# A nanobody at the active site of thioredoxin

A tryptophan sits just ahead of the active-site cysteines of bacterial thioredoxin, a small redox protein. That residue, the start of the following helix and nearby loops formed the site for a nanobody.

Target: MSVHETSDATFEQDTATGVALIDFWATWCGPCRMQSPVVEALDQEMGEQVGFHKLDVDANPNVAEQFQIMSIPTLMITKDGQVVDQLIGYHSKEQVAQLLKQYL

Starting nanobody: QVQLVESGGGLVQAGDSLRLSCAASGRTDSVEAMGWFRQAPGKERERVASILVYDGSTDYADSVKGRFTISRDNAKRTLYLQMNTLKPEDTAVYYCAARDSSLRPYWGQGTQVTVSS

Structure prediction before any mutation:
């Protein structure tokens, strides 16, 4: 199952409950292209425990501004709608999985 | 900071070719992607072509595939857009853009391309 898109319009609903990870990315971003397969793999392994989403920052400027995202790629972790962590820059599958488990 | 200056725009006839150039200066060593965008009057700015620094891979909007070619020089300070078989629909202000890890890209001031029938 693919990582689902979220947007300025749907973000609050998409992250309202449970643990979510949001991949802030852009199409013409080299490190984002490296991060995307990691997030897809995590969705395959942990998608029943964590809601995996991606948000295109070029098309959806408001959420990134709201949460003071200053660089891409950035992975943001929420629990029940509240930000609990952010990972700035590229992170490996193992690094992200280990961190997510702390919030489950 | 990255500064971008476009050149090469102008008025041409349908079917003609133009080559746009973009000179990059400043802290260009952190740039990870560059691209050409365009905006026609009354329309949203759209990506025309992009190139990634790390592997040179390119991507094109469907409307320009086979007609436009993006490239960079070996020093990676000049970005080019070769535009062949121009159509009136290609009329727009063309912008050079560069992206490092920051949220927002760096933009040039734009160069007008006008294609008359």
């Amino acid at each position: 199952m693919s990582v689902h898109e979220t947007s300025d319009a749907t973000f609050e609903q998409d992250t309202a409950t449970g643990v979510a990870l949001i991949d802030f990315w852009a199409t013409w971003c080299g490190p984002c292209r490296m991060q995307s397969p990691v997030v897809e793999a995590l969705d395959q392994e942990m998608g029943e425990q964590v809601g995996f989403h991606k948000l295109d920052v070029d098309a959806n400027p408001n959420v990134a501004e709201q949460f003071q995202i200053m660089s891409i790629p950035t992975l943001m972790i929420t629990k029940d709608g509240q930000v609990v962590d952010q990972l700035i820059g590229y992170h490996s599958k193992e690094q992200v999985a280990q961190l997510l488990k702390q919030y489950l | 900071q990255v500064q971008l200056v476009e050149s090469g725009g102008g008025l041409v006839q349908a079917g003609d070719s133009l080559r746009l150039s973009c000179a990059a200066s400043g802290r260009t060593d952190s740039v990870e992607a560059m691209g050409w965008f365009r905006q026609a009057p009354g329309k949203e700015r759209e990506r025309v072509a992009s190139i990634l620094v790390y592997d040179g891979s390119t991507d094109y909007a469907d409307s320009v595939k086979g007609r436009f070619t993006i490239s960079r020089d070996n020093a990676k300070r000049t970005l080019y857009l070769q535009m062949n078989t121009l159509k009136p629909e290609d009329t727009a202000v063309y912008y050079c853009a560069a992206r490092d890890s920051s949220l927002r890209p760096y933009w040039g001031q734009g160069t007008q391309v006008t294609v008359s029938s």

All structures and binding outcomes here came from computation rather than measurement. Numbering runs sequentially along each chain, without an antibody scheme. Each round made swaps in the template, the best nanobody so far.

At the start, the target's Trp28 lay against the binder's Ala33, Phe37, Leu52, Ala97, Arg99 and Pro105. The binder's CDR3 also formed backbone hydrogen bonds with target Met70 and Ile72.

## The tryptophan and the helix beside it

Round 1 made P105M in CDR3, and the predicted consequence was a large loss of binding. The proline had rested against target Trp28, whereas the methionine variant could not be placed reliably. Proline's compact ring may both fit the indole and restrain the loop.

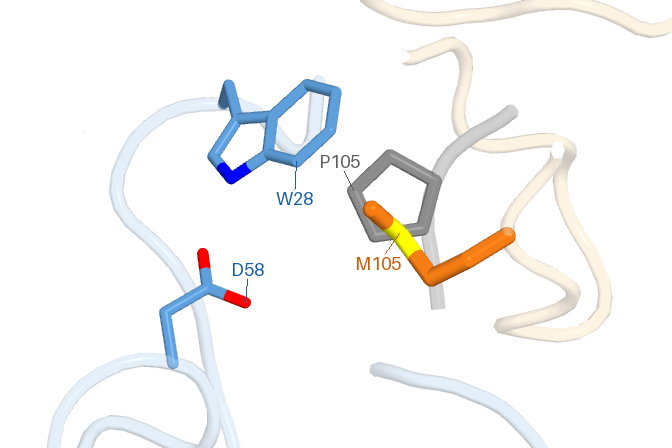
P105M near target Trp28 and Asp58, with the old side chain gray, the new one orange and target residues blue. The close-ups each come from a single predicted structure, whose polar contacts are dashed; the discussion ignores those that don't recur across predictions.

Round 2 looked at E32D+S57Q+L103V, and the prediction was enhanced binding. In CDR1, Asp32 kept the glutamate's contact with target Pro31. In CDR2, Gln57 only grazed target Arg33, as serine had. In CDR3, Val103 gave up target Ala64 and gained side contacts with Met70 and Ser71, keeping the backbone bond to Met70. No swap could be credited alone, and all three entered the template.

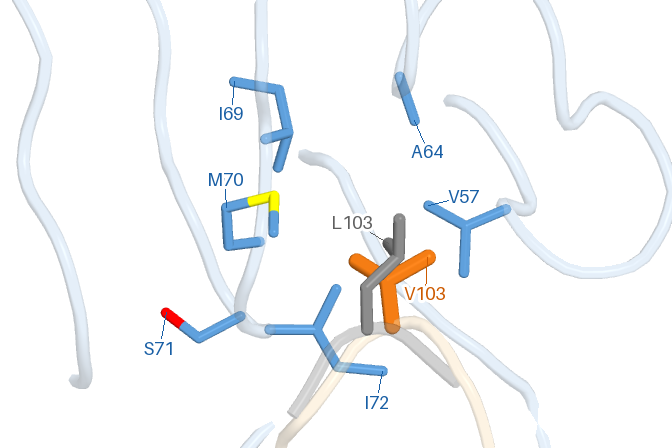
L103V beside target Val57, Ala64 and Ile69 through Ile72.

With D32Y applied in round 3, modelled binding was greatly reduced. The tyrosine still met target Pro31 and also reached Cys29, so added contact was no guarantee of improvement. The ring was perhaps too bulky for the start of the helix.

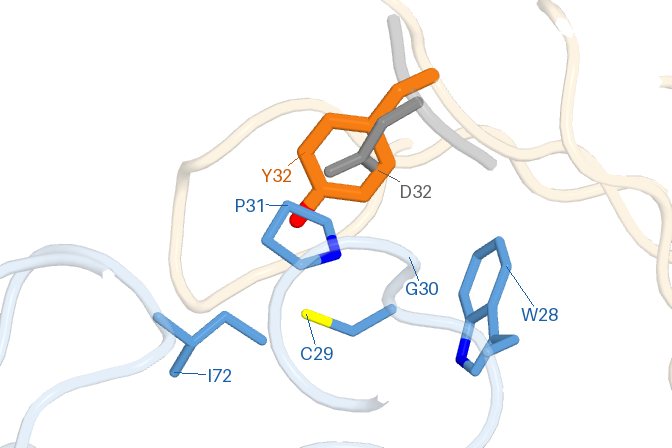
D32Y beside target Trp28 through Pro31 and Ile72.

Round 4 brought Q57L, which made little difference to predicted binding. Leucine lay against target Arg33, which glutamine had only brushed, but this nonpolar contact apparently offered no net advantage. The template kept Gln57.

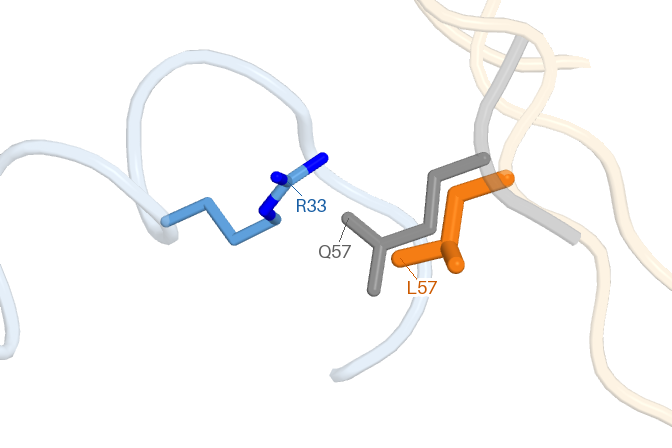
Q57L next to target Arg33.

## CDR3 and the target's loops

Round 5 tested R99F, and the computed verdict was much weaker binding. The binder's arginine had lain against target Trp28 and Ile72 while forming a salt bridge with Asp58. Phenylalanine cannot supply that charge, a plausible reason why no dependable complex emerged.

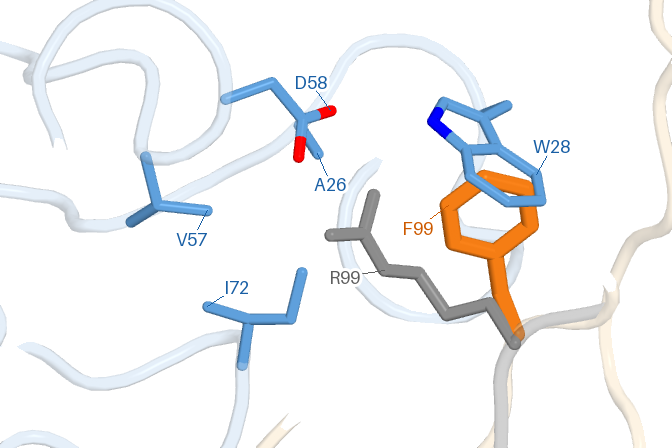
R99F laid onto the earlier design's pose, near target Trp28, Asp58 and Ile72.

With S101G applied in round 6, binding was expected to improve. Both residues made the same backbone hydrogen bond with target Ile72, so the contacts did not explain the gain. Glycine's freedom to adopt unusual backbone angles may have eased the loop's fit. Gly101 joined the template.

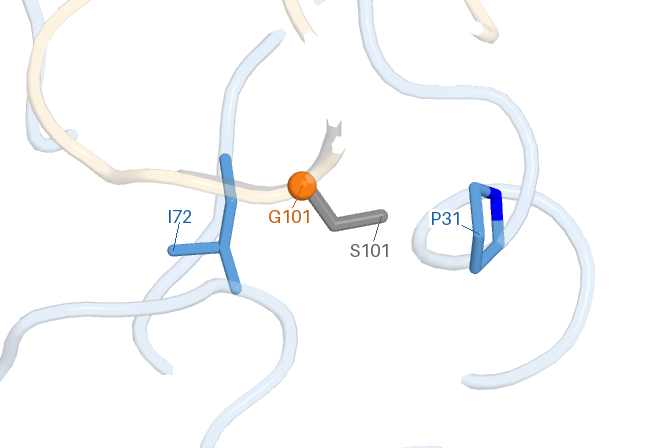
S101G near target Pro31 and Ile72.

In round 7, M34I+V103Y+R104K led to a large predicted loss. Position 34 of CDR1 remained marginal to target Trp28. Tyr103 kept the backbone bond to target Met70 but traded Val57 and Ser71 for Ala64 and Glu65. Lys104 formed a salt bridge with target Glu65, and binder Arg47 reached Trp28. The bulky tyrosine may have displaced the loop, though it was never tested alone.

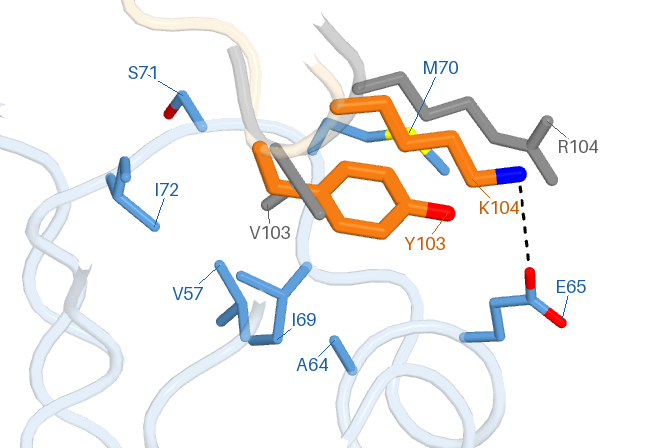
V103Y+R104K among target Val57, Ala64, Glu65 and Ile69 through Ile72.

Round 8 examined P105D, and the prediction was sharply reduced binding. Aspartate still touched target Trp28, but binder Arg99 lost target Ile72, and binder Val103 lost target Val57. Together with the methionine result, this suggested that proline held CDR3 in shape.

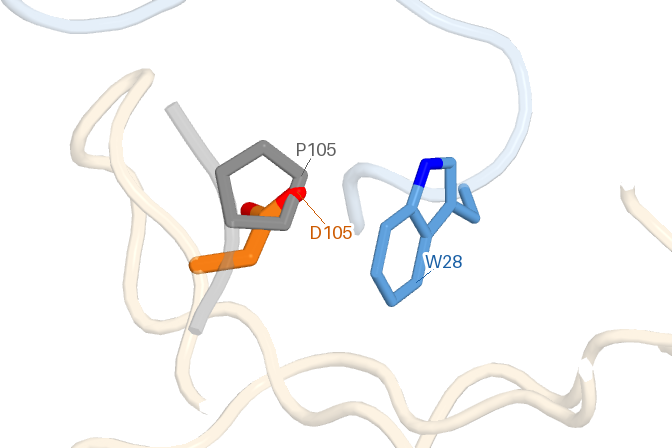
P105D beside target Trp28.

## CDR2 and the rim of the tryptophan pocket

With L52F applied in round 9, modelled binding was enhanced. In the template, this CDR2 leucine had covered target Trp28, Cys29 and Gly30. Phenylalanine kept them and extended to Arg33, while binder Asp32 gained contact with target Gly30. A broad, flat ring seemed to suit this surface, where glycine leaves the backbone exposed. Phe52 was carried forward.

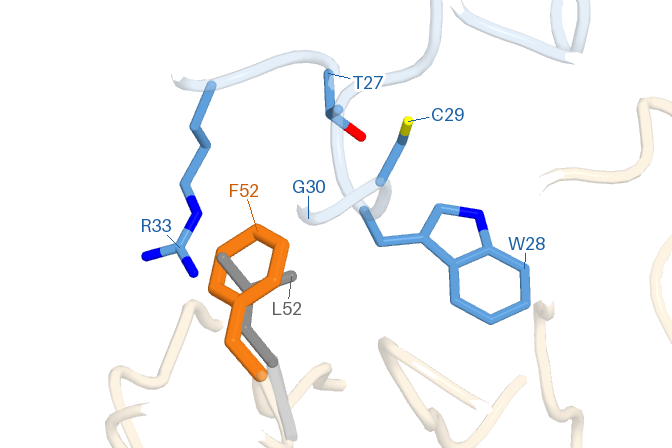
L52F against target Thr27 through Gly30 and Arg33.

Round 10 combined V53L+Q57I+G101Y, and the predicted result was a loss. Position 53 of CDR2 had no lasting target contact with either side chain. Binder Gln57 had by now formed a hydrogen bond to target Arg33, which isoleucine could not replace. Tyr101 kept the backbone bond to target Ile72. Losing either the amide or glycine's flexibility could have been responsible.

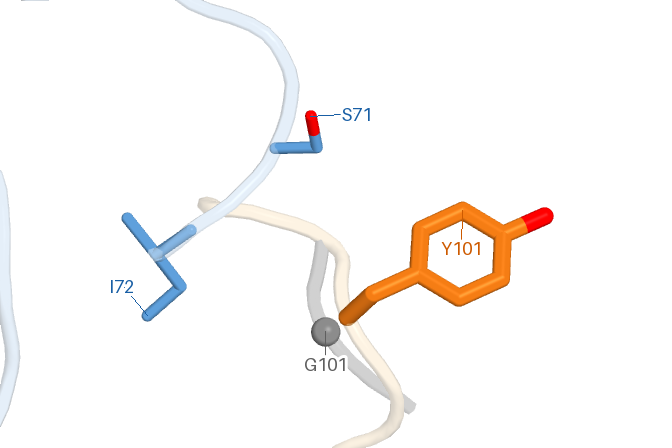
G101Y beside target Ser71 and Ile72.

Round 11 looked at S50D+A98I+G101S, which was computed to weaken binding greatly. Asp50 in CDR2 brought a charge against target Trp28, Ile98 in CDR3 stayed peripheral, and Ser101 undid the earlier glycine gain while keeping the backbone bond. Binder Asp32 lost target Gly30 and Pro31, and binder Asp55 lost its salt bridge with target Arg33. The grip on the helix had apparently loosened.

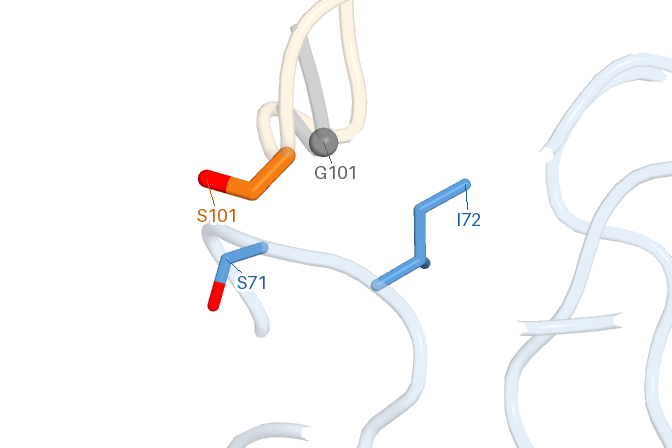
G101S beside target Ser71 and Ile72.

With A33F+F52Q+A98F applied in round 12, predicted binding fell steeply. The binder's Ala33 and Phe52 had both lined target Trp28, with Ala98 at the edge, and the variant gave no trustworthy arrangement. Crowding by the new rings and removal of the old one were both possible causes.

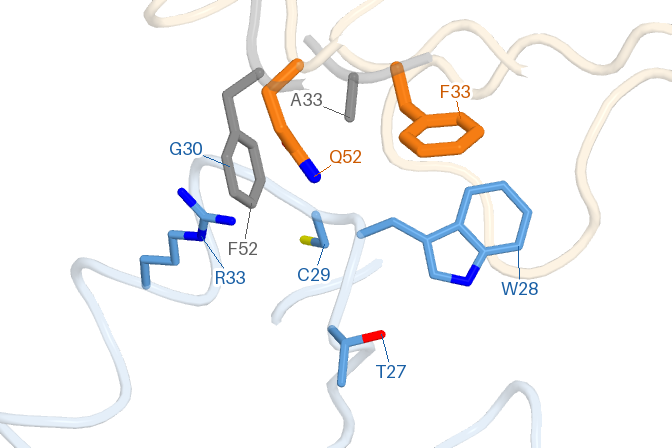
F52Q+A33F near target Thr27 through Gly30 and Arg33.

## Charged side chains and the helix edge

Round 13 made R99H, and the modelled consequence was a large loss. The arginine had spanned target Trp28, Cys29 and Ile72 while pairing with Asp58. Histidine is shorter and mostly neutral and, like phenylalanine, left the binding mode unresolved. The position seemed to need both reach and positive charge.

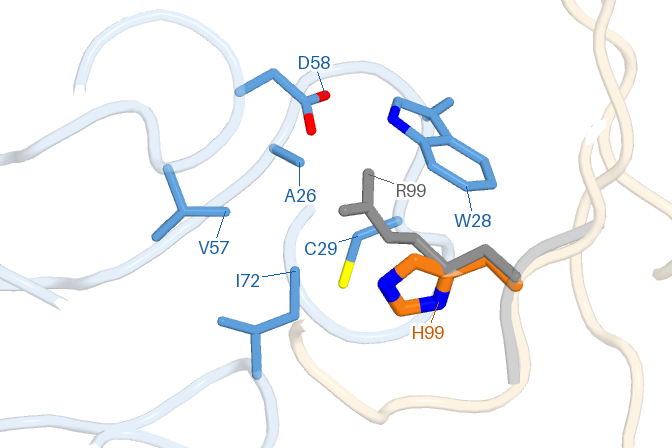
R99H near target Trp28, Cys29, Asp58 and Ile72.

Round 14 tested A33P+F52L+Q57R, and the prediction was far poorer binding. The binder's new Pro33 touched target Trp28 and Cys29, but Leu52 retained only Arg33, and Arg57 placed a like charge near that same target arginine. Binder Ser50 and Arg99 made new contacts with Trp28, while Asp32 lost its hold on the helix and Asp55 its salt bridge. Repulsion and poorer packing may both have contributed.

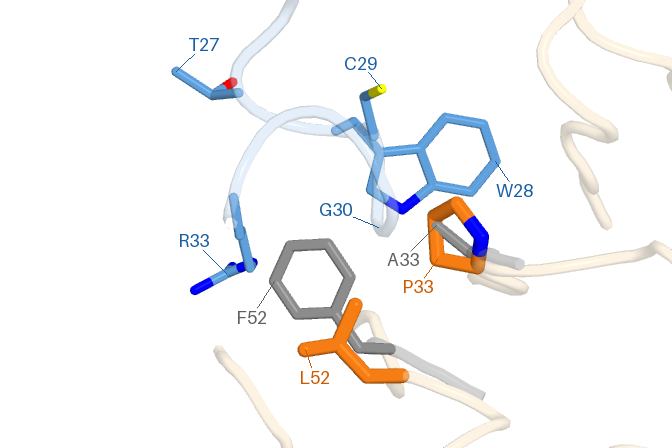
F52L+A33P beside target Thr27 through Gly30 and Arg33.

With A97S+A98R+G101L applied to CDR3 in round 15, binding was expected to drop markedly. Ser97 still met target Trp28, and Arg98 scarcely reached it. Leu101 kept the backbone bond and touched target Pro31, while binder Asp32 lost Gly30 and Pro31. The leucine may have displaced it, although the swaps were not separated.

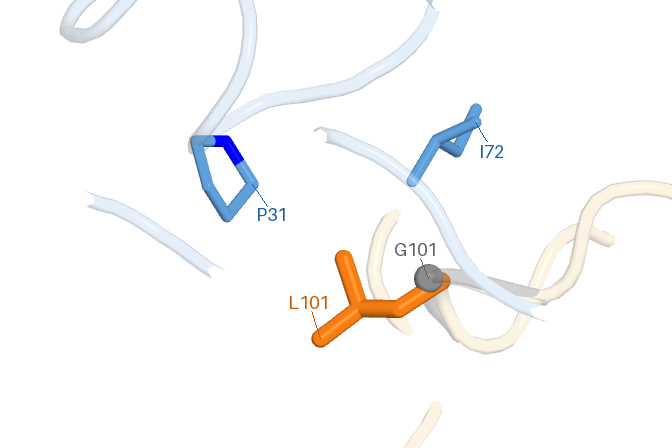
G101L near target Pro31 and Ile72.

In round 16, D32F produced a large predicted loss. The aspartate had touched target Gly30 and Pro31 and accepted a hydrogen bond from the Gly30 backbone. Phenylalanine met Cys29 and Pro31 but lost that bond. A helix's first turn exposes backbone NH groups, which probably suited a small carboxylate better than either aromatic ring tried.

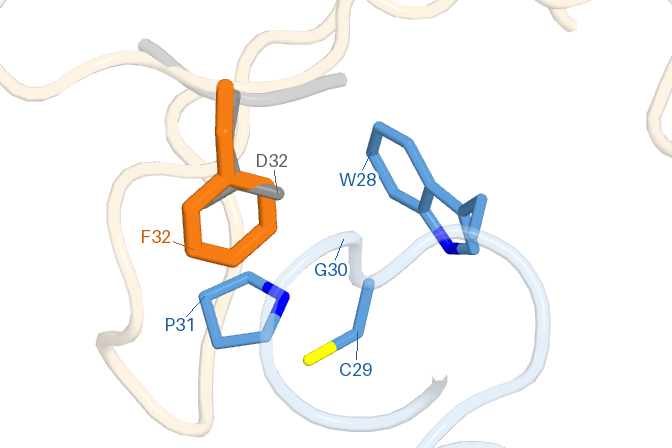
D32F beside target Trp28 through Pro31.

## The whole interface

The best design was the template from round 9, carrying E32D+L52F+S57Q+S101G+L103V. It had a confidently modelled interface and was predicted to bind far better than the start.

Final nanobody: QVQLVESGGGLVQAGDSLRLSCAASGRTDSVDAMGWFRQAPGKERERVASIFVYDGQTDYADSVKGRFTISRDNAKRTLYLQMNTLKPEDTAVYYCAARDGSVRPYWGQGTQVTVSS

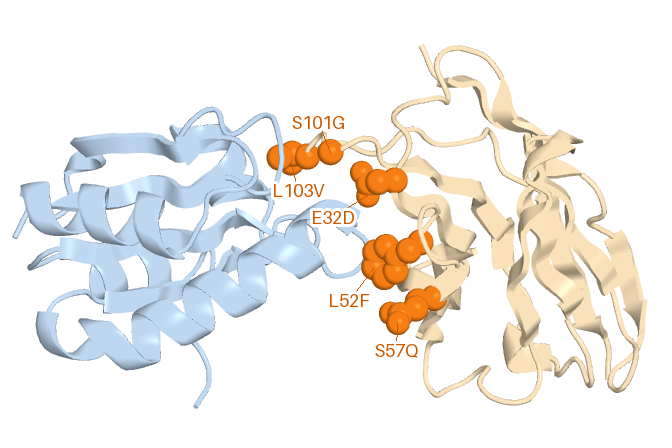
The final complex, with the target pale blue, the binder pale orange and side chains that differ from the start as orange spheres.

The predictions favored enclosing target Trp28 with the binder's small Ala33 and Ala97, aromatic Phe37 and Phe52, rigid Pro105, and Arg99, which also paired with target Asp58. At the helix, they favored binder Asp32 against the Gly30 backbone, with Asp55 and Gln57 facing target Arg33, though leucine at binder position 57 did about as well when tested. Along target Met70 to Ile72, they favored backbone pairing through Gly101 and a compact Val103, the valine supported only by combined swaps.

They argued against aromatic rings at binder position 32, replacing Arg99 or Pro105, and adding a side chain at 101. More tentatively, they disfavored crowding Trp28, placing a negative charge against it, or bringing a positive charge near target Arg33.